The target is a type II toxin-antitoxin system RelE/ParE family toxin from Pseudonocardiaceae.

Target sequence: MTYSVKVLRPARKVLEKLARAQPKHAEAIEDAIEDLAEEPRPRCGKPLTGVPGVWRIRVGGYRVCYTINDGELLVLVVTISTRDDVYQMLRRYLGQ

Starting minibinder: QREAQIELLKRLARRYAGGGPAFDRALERAAKIDLDLTLAVVMMLIAERLSPEQREETLREVAAVFDPESVEDARLVFEQRQ

Computed backbone of the complex, before any changes:
Amino acid sequence: MTYSVKVLRPARKVLEKLARAQPKHAEAIEDAIEDLAEEPRPRCGKPLTGVPGVWRIRVGGYRVCYTINDGELLVLVVTISTRDDVYQMLRRYLGQ
Amino acid sequence: QREAQIELLKRLARRYAGGGPAFDRALERAAKIDLDLTLAVVMMLIAERLSPEQREETLREVAAVFDPESVEDARLVFEQRQ
Repeated sequence: MTYSVKVLRPARKVLEKLARAQPKHAEAIEDAIEDLAEEPRPRCGKPLTGVPGVWRIRVGGYRVCYTINDGELLVLVVTISTRDDVYQMLRRYLGQ
Repeated sequence: QREAQIELLKRLARRYAGGGPAFDRALERAAKIDLDLTLAVVMMLIAERLSPEQREETLREVAAVFDPESVEDARLVFEQRQ
């Protein structure tokens, strides 16, 4: 099955900046994102601990975080960064 | 503008995800780095906690202080986390 892939603005801004500064890195990241359409759970990827439905892959020192909706066949790319982890930083301060 | 956006995110996290003073401080730091990312992350953190009615209300609140592209990103996050 083939998934649709959409890229949110925070991730898209990083790609646009990278395409100007380091186009070969940007191309590698774009290719990896495109490959998620055919296999959203690649062997090189990891689910984020404690976050159902959120995954991470690494491409050339960059981390691509995305969500998978199997019902709608949609991959949603949320962030691309050299750092973890605004998501984990914020999540740690939430109550139980 | 930016202050109102940050206050909305704090309110949403307090309302739906158990946020409090420590979260507020972390959110301010995150927003200084990248407010668009911070919005997306807060939407992801609250998405599974919202009823369909609460999703619509939240999108209206986001639309009041964020631009249309931000609202569309939030909608996509909510649809993704159903």

All structures and binding effects here are computed rather than measured, so they may be mistaken.

## Candidate 1: Asp73Glu, Glu79Arg

Both swaps sit in the binder's fifth helix. Asp73 rests against target Leu8 and hydrogen-bonds to the backbone of target Arg9, while Glu79's backbone bonds to target Asn69.

With this pair, predicted binding gets better, making it the incumbent, the design that new swaps build on. The old contacts survive, Glu73 adds packing against Arg9, and Arg79 forms a salt bridge with target Glu72. Either addition could explain the gain.

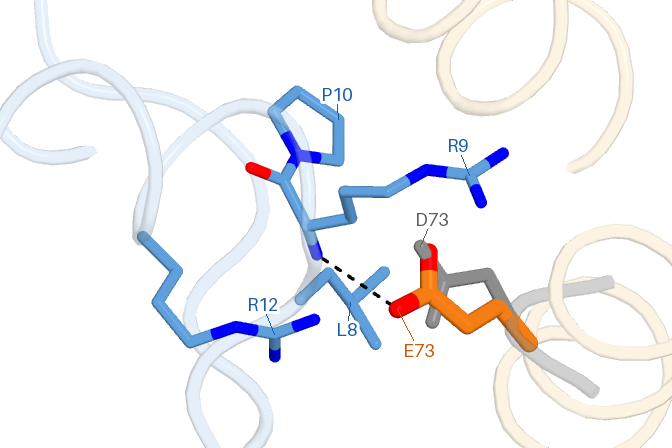
Asp73Glu, with the old side chain in gray, the new one in orange, and target Leu8, Arg9, Pro10 and Arg12 in blue. Throughout, dashed lines are the polar contacts of just the one model drawn; some don't hold up in repeat predictions, and the text doesn't count them.

## Candidate 2: Leu76Lys, Gln80Ser

In the same helix, binder Leu76 touches the target's own Leu76. Gln80 hydrogen-bonds to target Thr67's side chain and to the backbones of Thr67 and Leu74.

This candidate is predicted to underperform the incumbent. The shorter Ser80 keeps a bond to Thr67 but loses the backbone bonds, and Lys76 brings a positive charge near target Arg12. Both changes plausibly hurt.

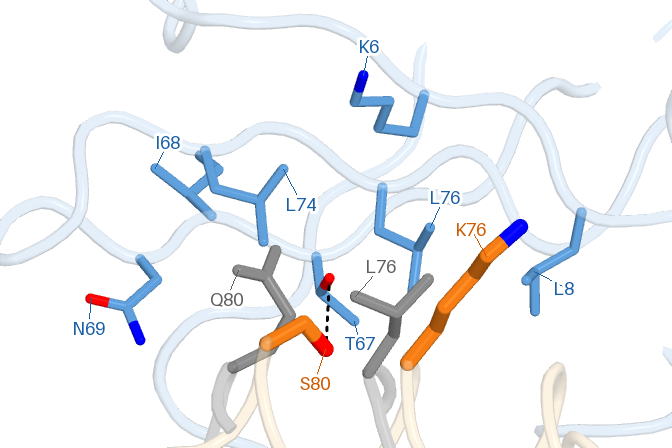
Gln80Ser and Leu76Lys beside target Leu8, Thr67, Asn69, Leu74 and Leu76.

## Candidate 3: Ala26Gln, Glu69Ile

Ala26, in helix 2, leans on target Tyr93. Glu69, in helix 5, forms salt bridges with target Arg9 and Arg12.

The modeled complex suggests little change in binding, so the incumbent stays. Gln26 still meets Tyr93, and Ile69 lies against Arg9 with no charge to offer. Glu69's bridges may be dispensable, as salt bridges exposed to water often are.

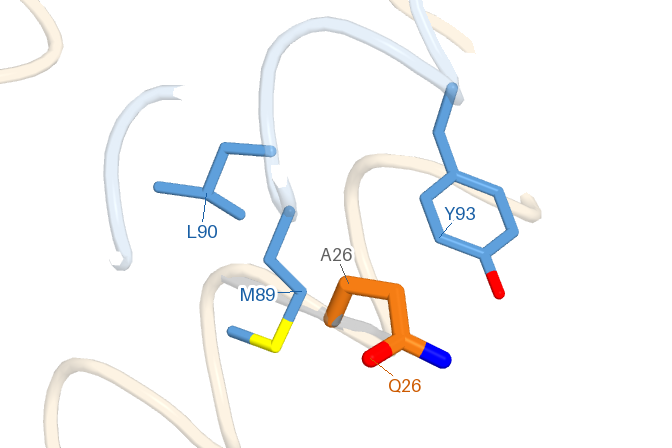
Ala26Gln with target Met89, Leu90 and Tyr93.

## Candidate 4: Asp36Trp, Val77Asp

Asp36, in helix 3, pairs with target Arg9 and Lys13 and touches Pro10. Val77, in helix 5, only grazes target Leu8 and Leu76.

These swaps are expected to strongly disfavor complex formation, and both are dropped. No reliable bound structure emerges, so the new contacts are unknown. Tryptophan cannot replace the salt bridges, however, and a charged aspartate beside two leucines is probably costly.

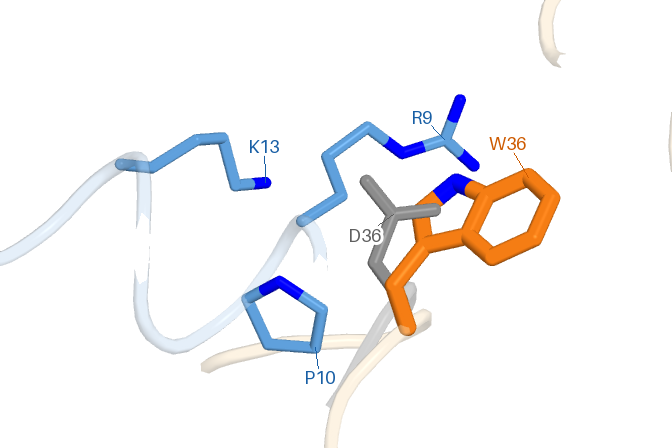
Asp36Trp laid onto the earlier design's pose, with target Arg9, Pro10 and Lys13.

## Candidate 5: Leu45Tyr, Asp67Arg

Leu45, in helix 3, nestles among target Tyr87, Arg91 and Leu94. Asp67 reaches from a binder loop to pair with target Arg9.

When it comes to these swaps, predicted binding gets worse. Tyr45 trades Tyr87 for target Val51, Arg67 finds no stable partner, and binder Ala17 and Gly18 lose their hold on the target's C-terminal end. The charge reversal near Arg9 is a likely cost, though tyrosine's bulk may contribute.

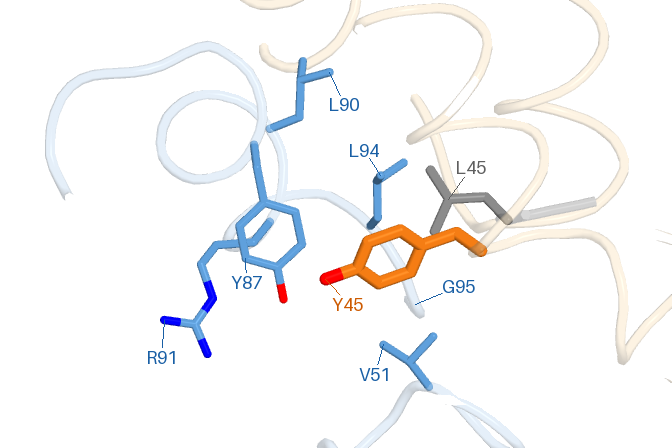
Leu45Tyr among target Val51, Tyr87, Arg91 and Leu94.

## Candidate 6: Phe23Lys, Leu27Phe, Glu73His

In helix 2, Phe23 covers target Leu90, Tyr93 and Leu94, while Leu27 just brushes Leu90. Glu73 sits against target Leu8 and Arg9.

Set against the incumbent, the trio falls short in the prediction. Lys23 keeps only Tyr93, although Phe27 takes over both leucines. His73 preserves the glutamate's contacts but not its charge, which may matter beside an arginine. Binder Asp34 also loses its bridge to target Lys13, so the cause is hard to isolate.

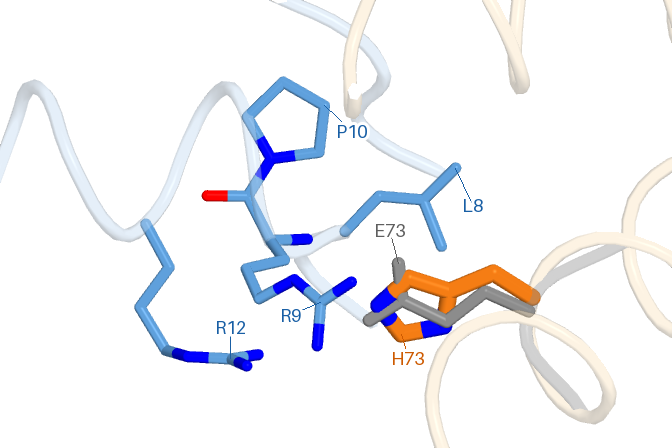
Glu73His with target Leu8, Arg9, Pro10 and Arg12.

## Candidate 7: Leu27Tyr, Gln82Lys

Leu27 has only its glancing contact with target Leu90, and Gln82, the binder's last residue, has no lasting partner.

The model suggests that binding is about unchanged, and neither swap is kept. Tyr27 reaches target Tyr93, while Lys82 stays unengaged. Binder Phe23 slips off Leu90 and Ala17 off target Leu94, so gains and losses may cancel.

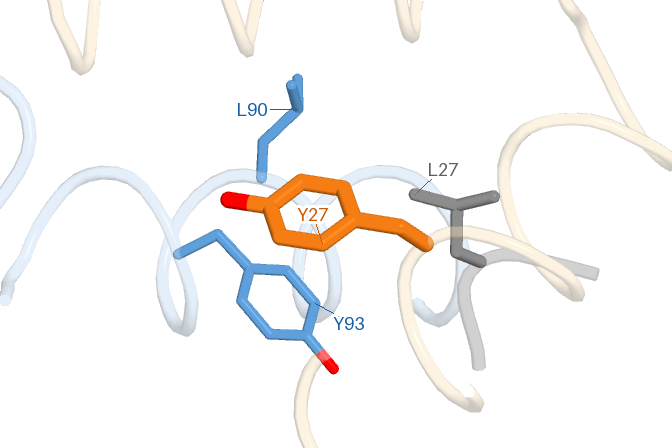
Leu27Tyr beside target Leu90 and Tyr93.

## Candidate 8: Gly18Tyr, Phe23Leu, Arg81Val

Gly18 and Arg81, both in binder loops, hydrogen-bond to the backbones of target Gly95 and Pro52, respectively. Phe23 spans target Leu90, Tyr93 and Leu94.

By the prediction, these swaps leave complex formation largely unaffected, and the incumbent stays. Both bonds vanish and Leu23 holds only Tyr93. New packing by helix 2 on target Val86, Met89 and Leu90 may compensate.

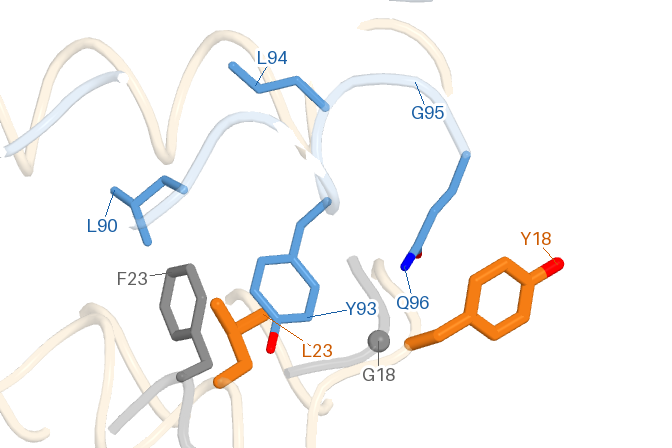
Phe23Leu and Gly18Tyr with target Leu90, Tyr93, Leu94, Gly95 and Gln96.

## Candidate 9: Phe23Met, Glu73Asn, Gln80Arg

Phe23 lies on the target's patch around Tyr93. Glu73 bonds to the target backbone at Arg9, and Gln80 does so at Thr67 and Leu74.

With these three, predicted binding gets much worse. Met23 keeps phenylalanine's contacts, which points suspicion at helix 5. There, Asn73 lets go of Arg9, and Arg80 bonds to target Pro52 and Gly53 instead. Those new bonds seem not to make up for the lost ones.

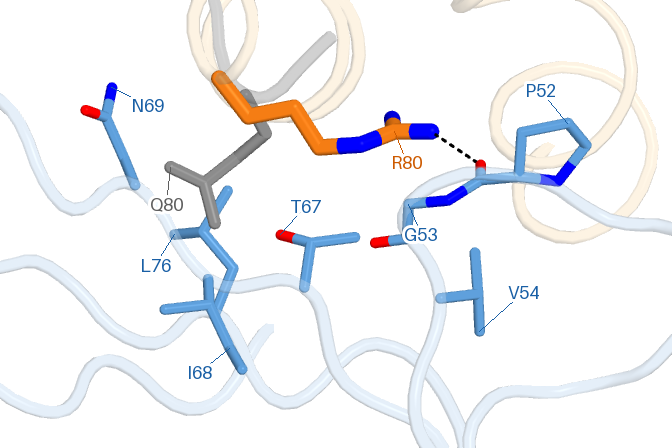
Gln80Arg with target Pro52, Gly53, Thr67 and Asn69.

## Candidate 10: Asp34Glu, Ser70Lys

Asp34, in a binder loop, forms a salt bridge with target Lys13. Ser70, in helix 5, hydrogen-bonds to target Arg9.

The pair is predicted to trail the incumbent by a wide margin. Glu34 keeps its bridge, but Lys70 puts a positive charge beside Arg9, and binder Asp67 loses its pairing with that arginine. Repulsion is the likeliest explanation.

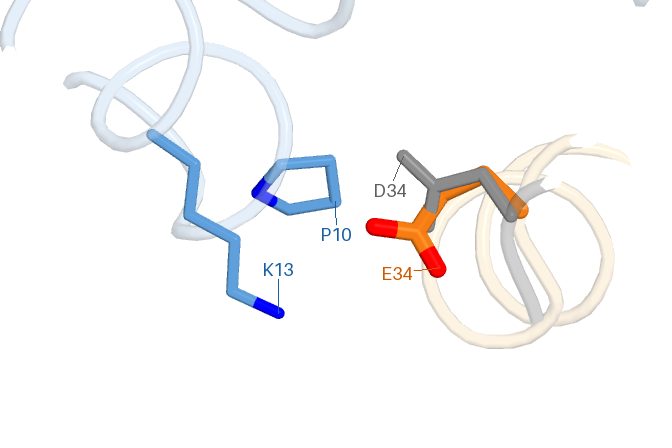
Asp34Glu near target Pro10 and Lys13.

## Candidate 11: Leu37Phe, Asp67Ala, Leu76Met

Leu37, in helix 3, fits among target Pro10, Thr79 and Val86. Asp67 pairs with target Arg9, and binder Leu76 meets target Leu76.

The modeled complex suggests far looser binding. Phe37 loses Pro10 and Ala67 gives up the salt bridge, although Met76 reaches target Lys6 and Leu8. A poorly fitting ring, the missing acid, or both could be responsible.

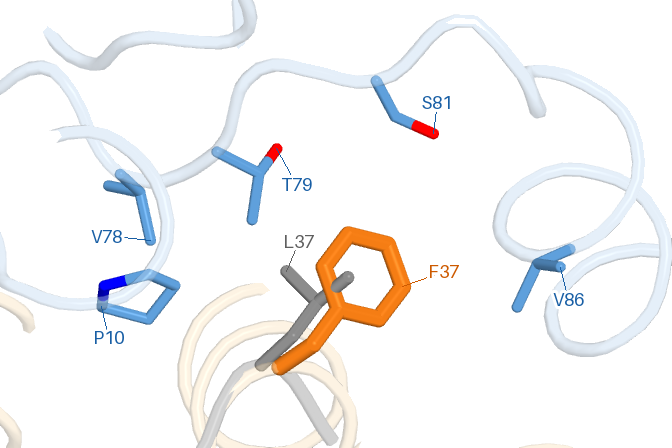
Leu37Phe among target Pro10, Val78, Thr79 and Val86.

## Candidate 12: Phe23Leu, Leu27Phe

These swaps move the aromatic ring one turn along helix 2. Beforehand, Phe23 touches target Leu90, Tyr93 and Leu94, and Leu27 skims Leu90.

The exchange is expected to have little effect on complex formation and is not kept. Both new residues settle on Tyr93. This surface appears to accept several arrangements of hydrophobic side chains.

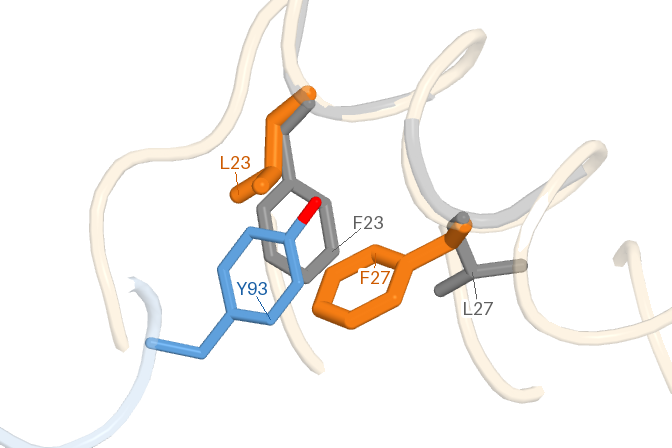
Phe23Leu and Leu27Phe at target Tyr93, with the old binder laid onto the new pose.

## Candidate 13: Glu73Tyr, Gln80Trp

Aromatic rings replace two helix 5 residues that bond to the target backbone, Glu73 at Arg9 and Gln80 at Thr67 and Leu74.

Here, predicted binding gets far worse. The binder cannot be placed with confidence, so contacts offer no explanation. Bulky rings are probably unable to reproduce the hydrogen bonds of these slimmer, flexible side chains.

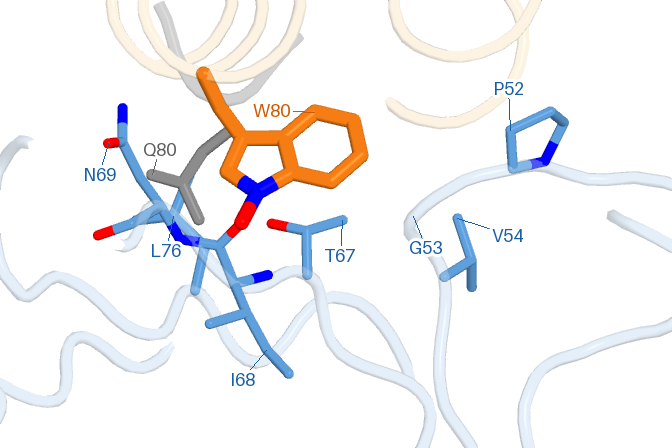
Gln80Trp with target Pro52, Thr67, Asn69 and Leu76.

## Candidate 14: Asp36Ser, Leu76Ile

Binder Asp36 bridges target Arg9 and Lys13 and touches Pro10. Binder Leu76 rests on its namesake in the target.

This candidate's predicted binding falls below the incumbent's. Ser36 hardly reaches the aspartate's partners, whereas Ile76 keeps its contact and adds target Lys6. The lost salt bridges look like the main cost.

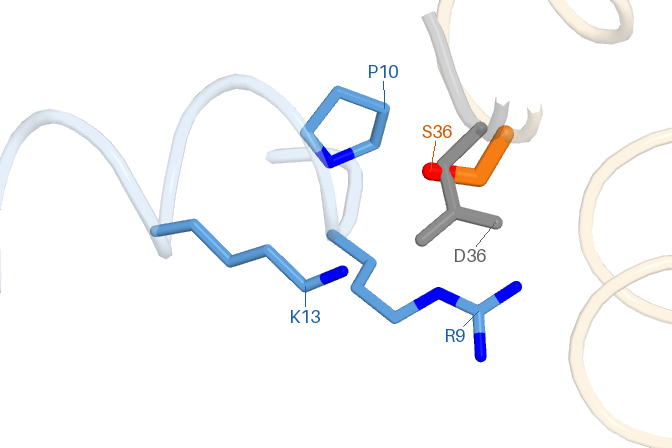
Asp36Ser with target Arg9, Pro10 and Lys13.

## Candidate 15: Ala22Arg, Arg81Tyr

Ala22, in helix 2, touches target Tyr93. Arg81, near the binder's end, hydrogen-bonds to the backbone of target Pro52.

The modeled complex suggests tighter binding, and this becomes the incumbent. Arg22 stays on Tyr93, while Tyr81 keeps the Pro52 bond and lies against target Thr67. Binder Leu27 and Ala30 also gain contact with target Leu90 and Val86, respectively. Extra packing at either site could account for the improvement.

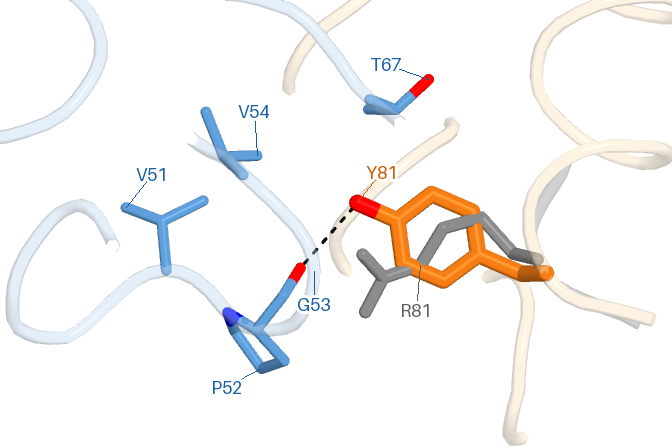
Arg81Tyr beside target Pro52, Gly53 and Thr67.

## Candidate 16: Ala40Phe, Met44Gln, Ser70Leu

In helix 3, Ala40 scarcely reaches target Leu8 and Val78, and Met44 lies against target Val78 and Tyr87. Ser70 hydrogen-bonds to target Arg9.

Together the swaps are predicted to favor complex formation, and all three join the incumbent. Phe40 presses against target Leu8, Pro10 and Val78, Gln44 hydrogen-bonds to Tyr87, and Leu70 lies along Arg9. Filling the hydrophobic space left by alanine is an appealing explanation, though Phe40 is not tested alone.

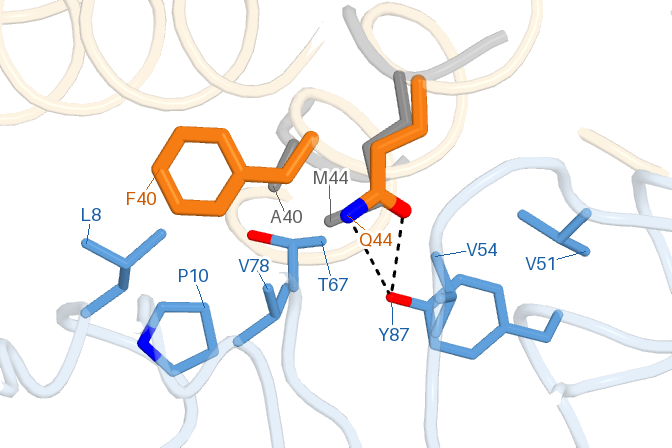
Met44Gln and Ala40Phe among target Leu8, Pro10, Val78 and Tyr87.

## Candidate 17: Phe23Thr, Leu70Glu

Phe23 still covers target Leu90, Tyr93 and Leu94, and the newly installed Leu70 flanks target Arg9.

When it comes to this pair, predicted binding stays about where it was, and so the incumbent remains. Thr23 loses Leu90, which binder Leu27 picks up. Glu70 forms a salt bridge with Arg9, but binder Asp36 loses its bridge to target Lys13. The trades may balance.

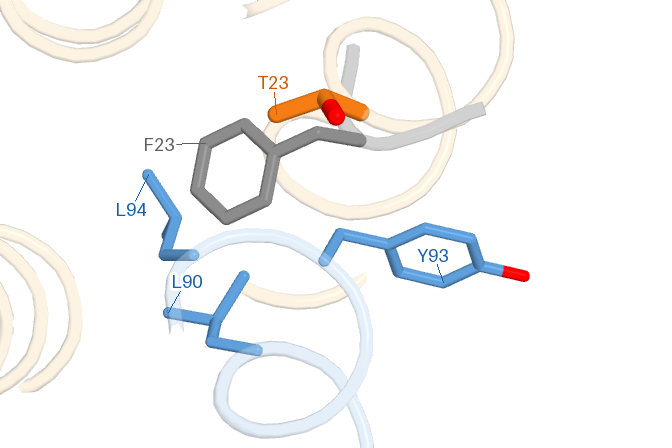
Phe23Thr with target Leu90, Tyr93 and Leu94.

## Candidate 18: Arg29Lys, Leu70Phe

Arg29, in helix 2, makes only faint contact with target Met89. Leu70 rests on target Arg9.

In the prediction, this candidate roughly matches the incumbent without replacing it. Both new residues repeat the old contacts, which probably explains the tie. Binder Glu69 loses its salt bridges, another hint that they contribute little.

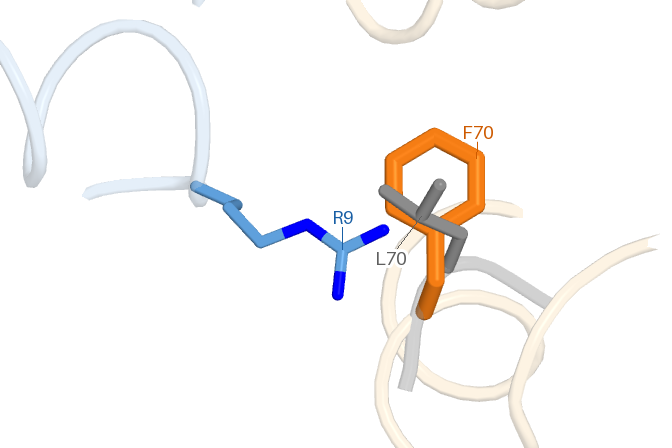
Leu70Phe next to target Arg9.

## Candidate 19: Gln44Val, Glu69Gln, Val77Phe

Gln44 hydrogen-bonds to target Tyr87, Glu69 pairs with target Arg9 and Arg12, and Val77 lightly touches target Leu8 and Leu76.

The modeled complex suggests much weaker binding, so the swaps are discarded. Val44 meets target Val54 and Tyr87 without the hydrogen bond, Gln69 retains just a hydrogen bond to Arg9, and Phe77 reaches target Thr67. Binder Ala30 and Ile33 come away from target Val86. Since Glu69's bridges seem expendable, the lost Tyr87 bond or crowding by Phe77 is the likelier cause.

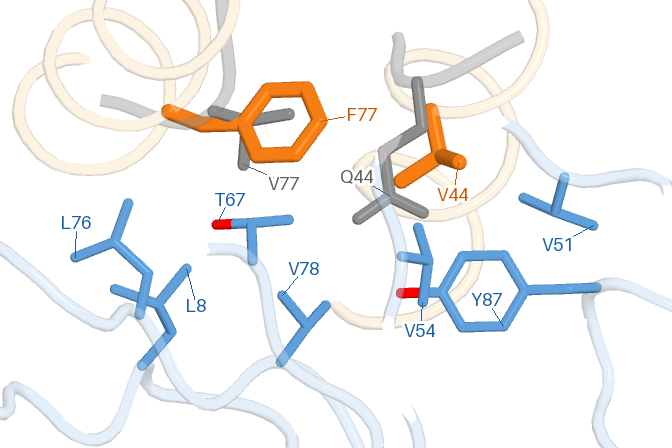
Gln44Val and Val77Phe with target Leu8, Val54, Thr67, Leu76 and Tyr87.

## What this target wants

Candidate 16 is the best design, with far better predicted binding than the start. It carries Ala22Arg, Ala40Phe, Met44Gln, Ser70Leu, Asp73Glu, Glu79Arg and Arg81Tyr.

Final sequence: QREAQIELLKRLARRYAGGGPRFDRALERAAKIDLDLTLFVVMQLIAERLSPEQREETLREVAAVFDPELVEEARLVFRQYQ

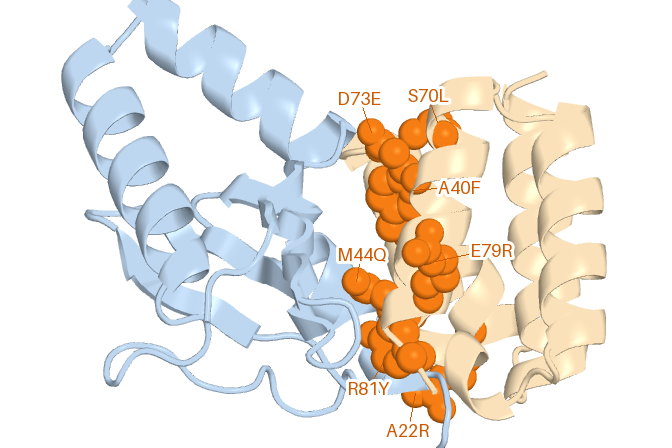
The final complex, with the target in pale blue, the binder in pale orange, and side chains that differ from the start as orange spheres.

The predictions favor an interface carried by binder helices 3 and 5, though swaps made in groups leave each residue's share uncertain. Helix 3 does best with hydrophobic Leu37, Phe40, Val41 and Leu45 covering the surface from target Leu8 and Pro10 across to Leu90 and Leu94, with Gln44 bonding to target Tyr87.

Around target Arg9, Arg12 and Lys13, the predictions favor acids, especially binder Asp36, Asp67 and Glu73. Binder position 70 accepts leucine, phenylalanine or glutamate. Further along, Gln80 supplies hydrogen bonds to the target backbone, flanked by Arg79 pairing with target Glu72 and Tyr81 both bonding and packing at target Pro52. Helix 2 is more forgiving, tolerating varied side chains against target Tyr93.

The changes to avoid are those that accompany predicted losses: positive charge at binder positions 67, 70 or 76, removal of the acid at 36, 67 or 73, and replacement of Gln80. Aromatic rings at 37, 45 or 77 and an aspartate at 77 also appear only in candidates expected to bind less well.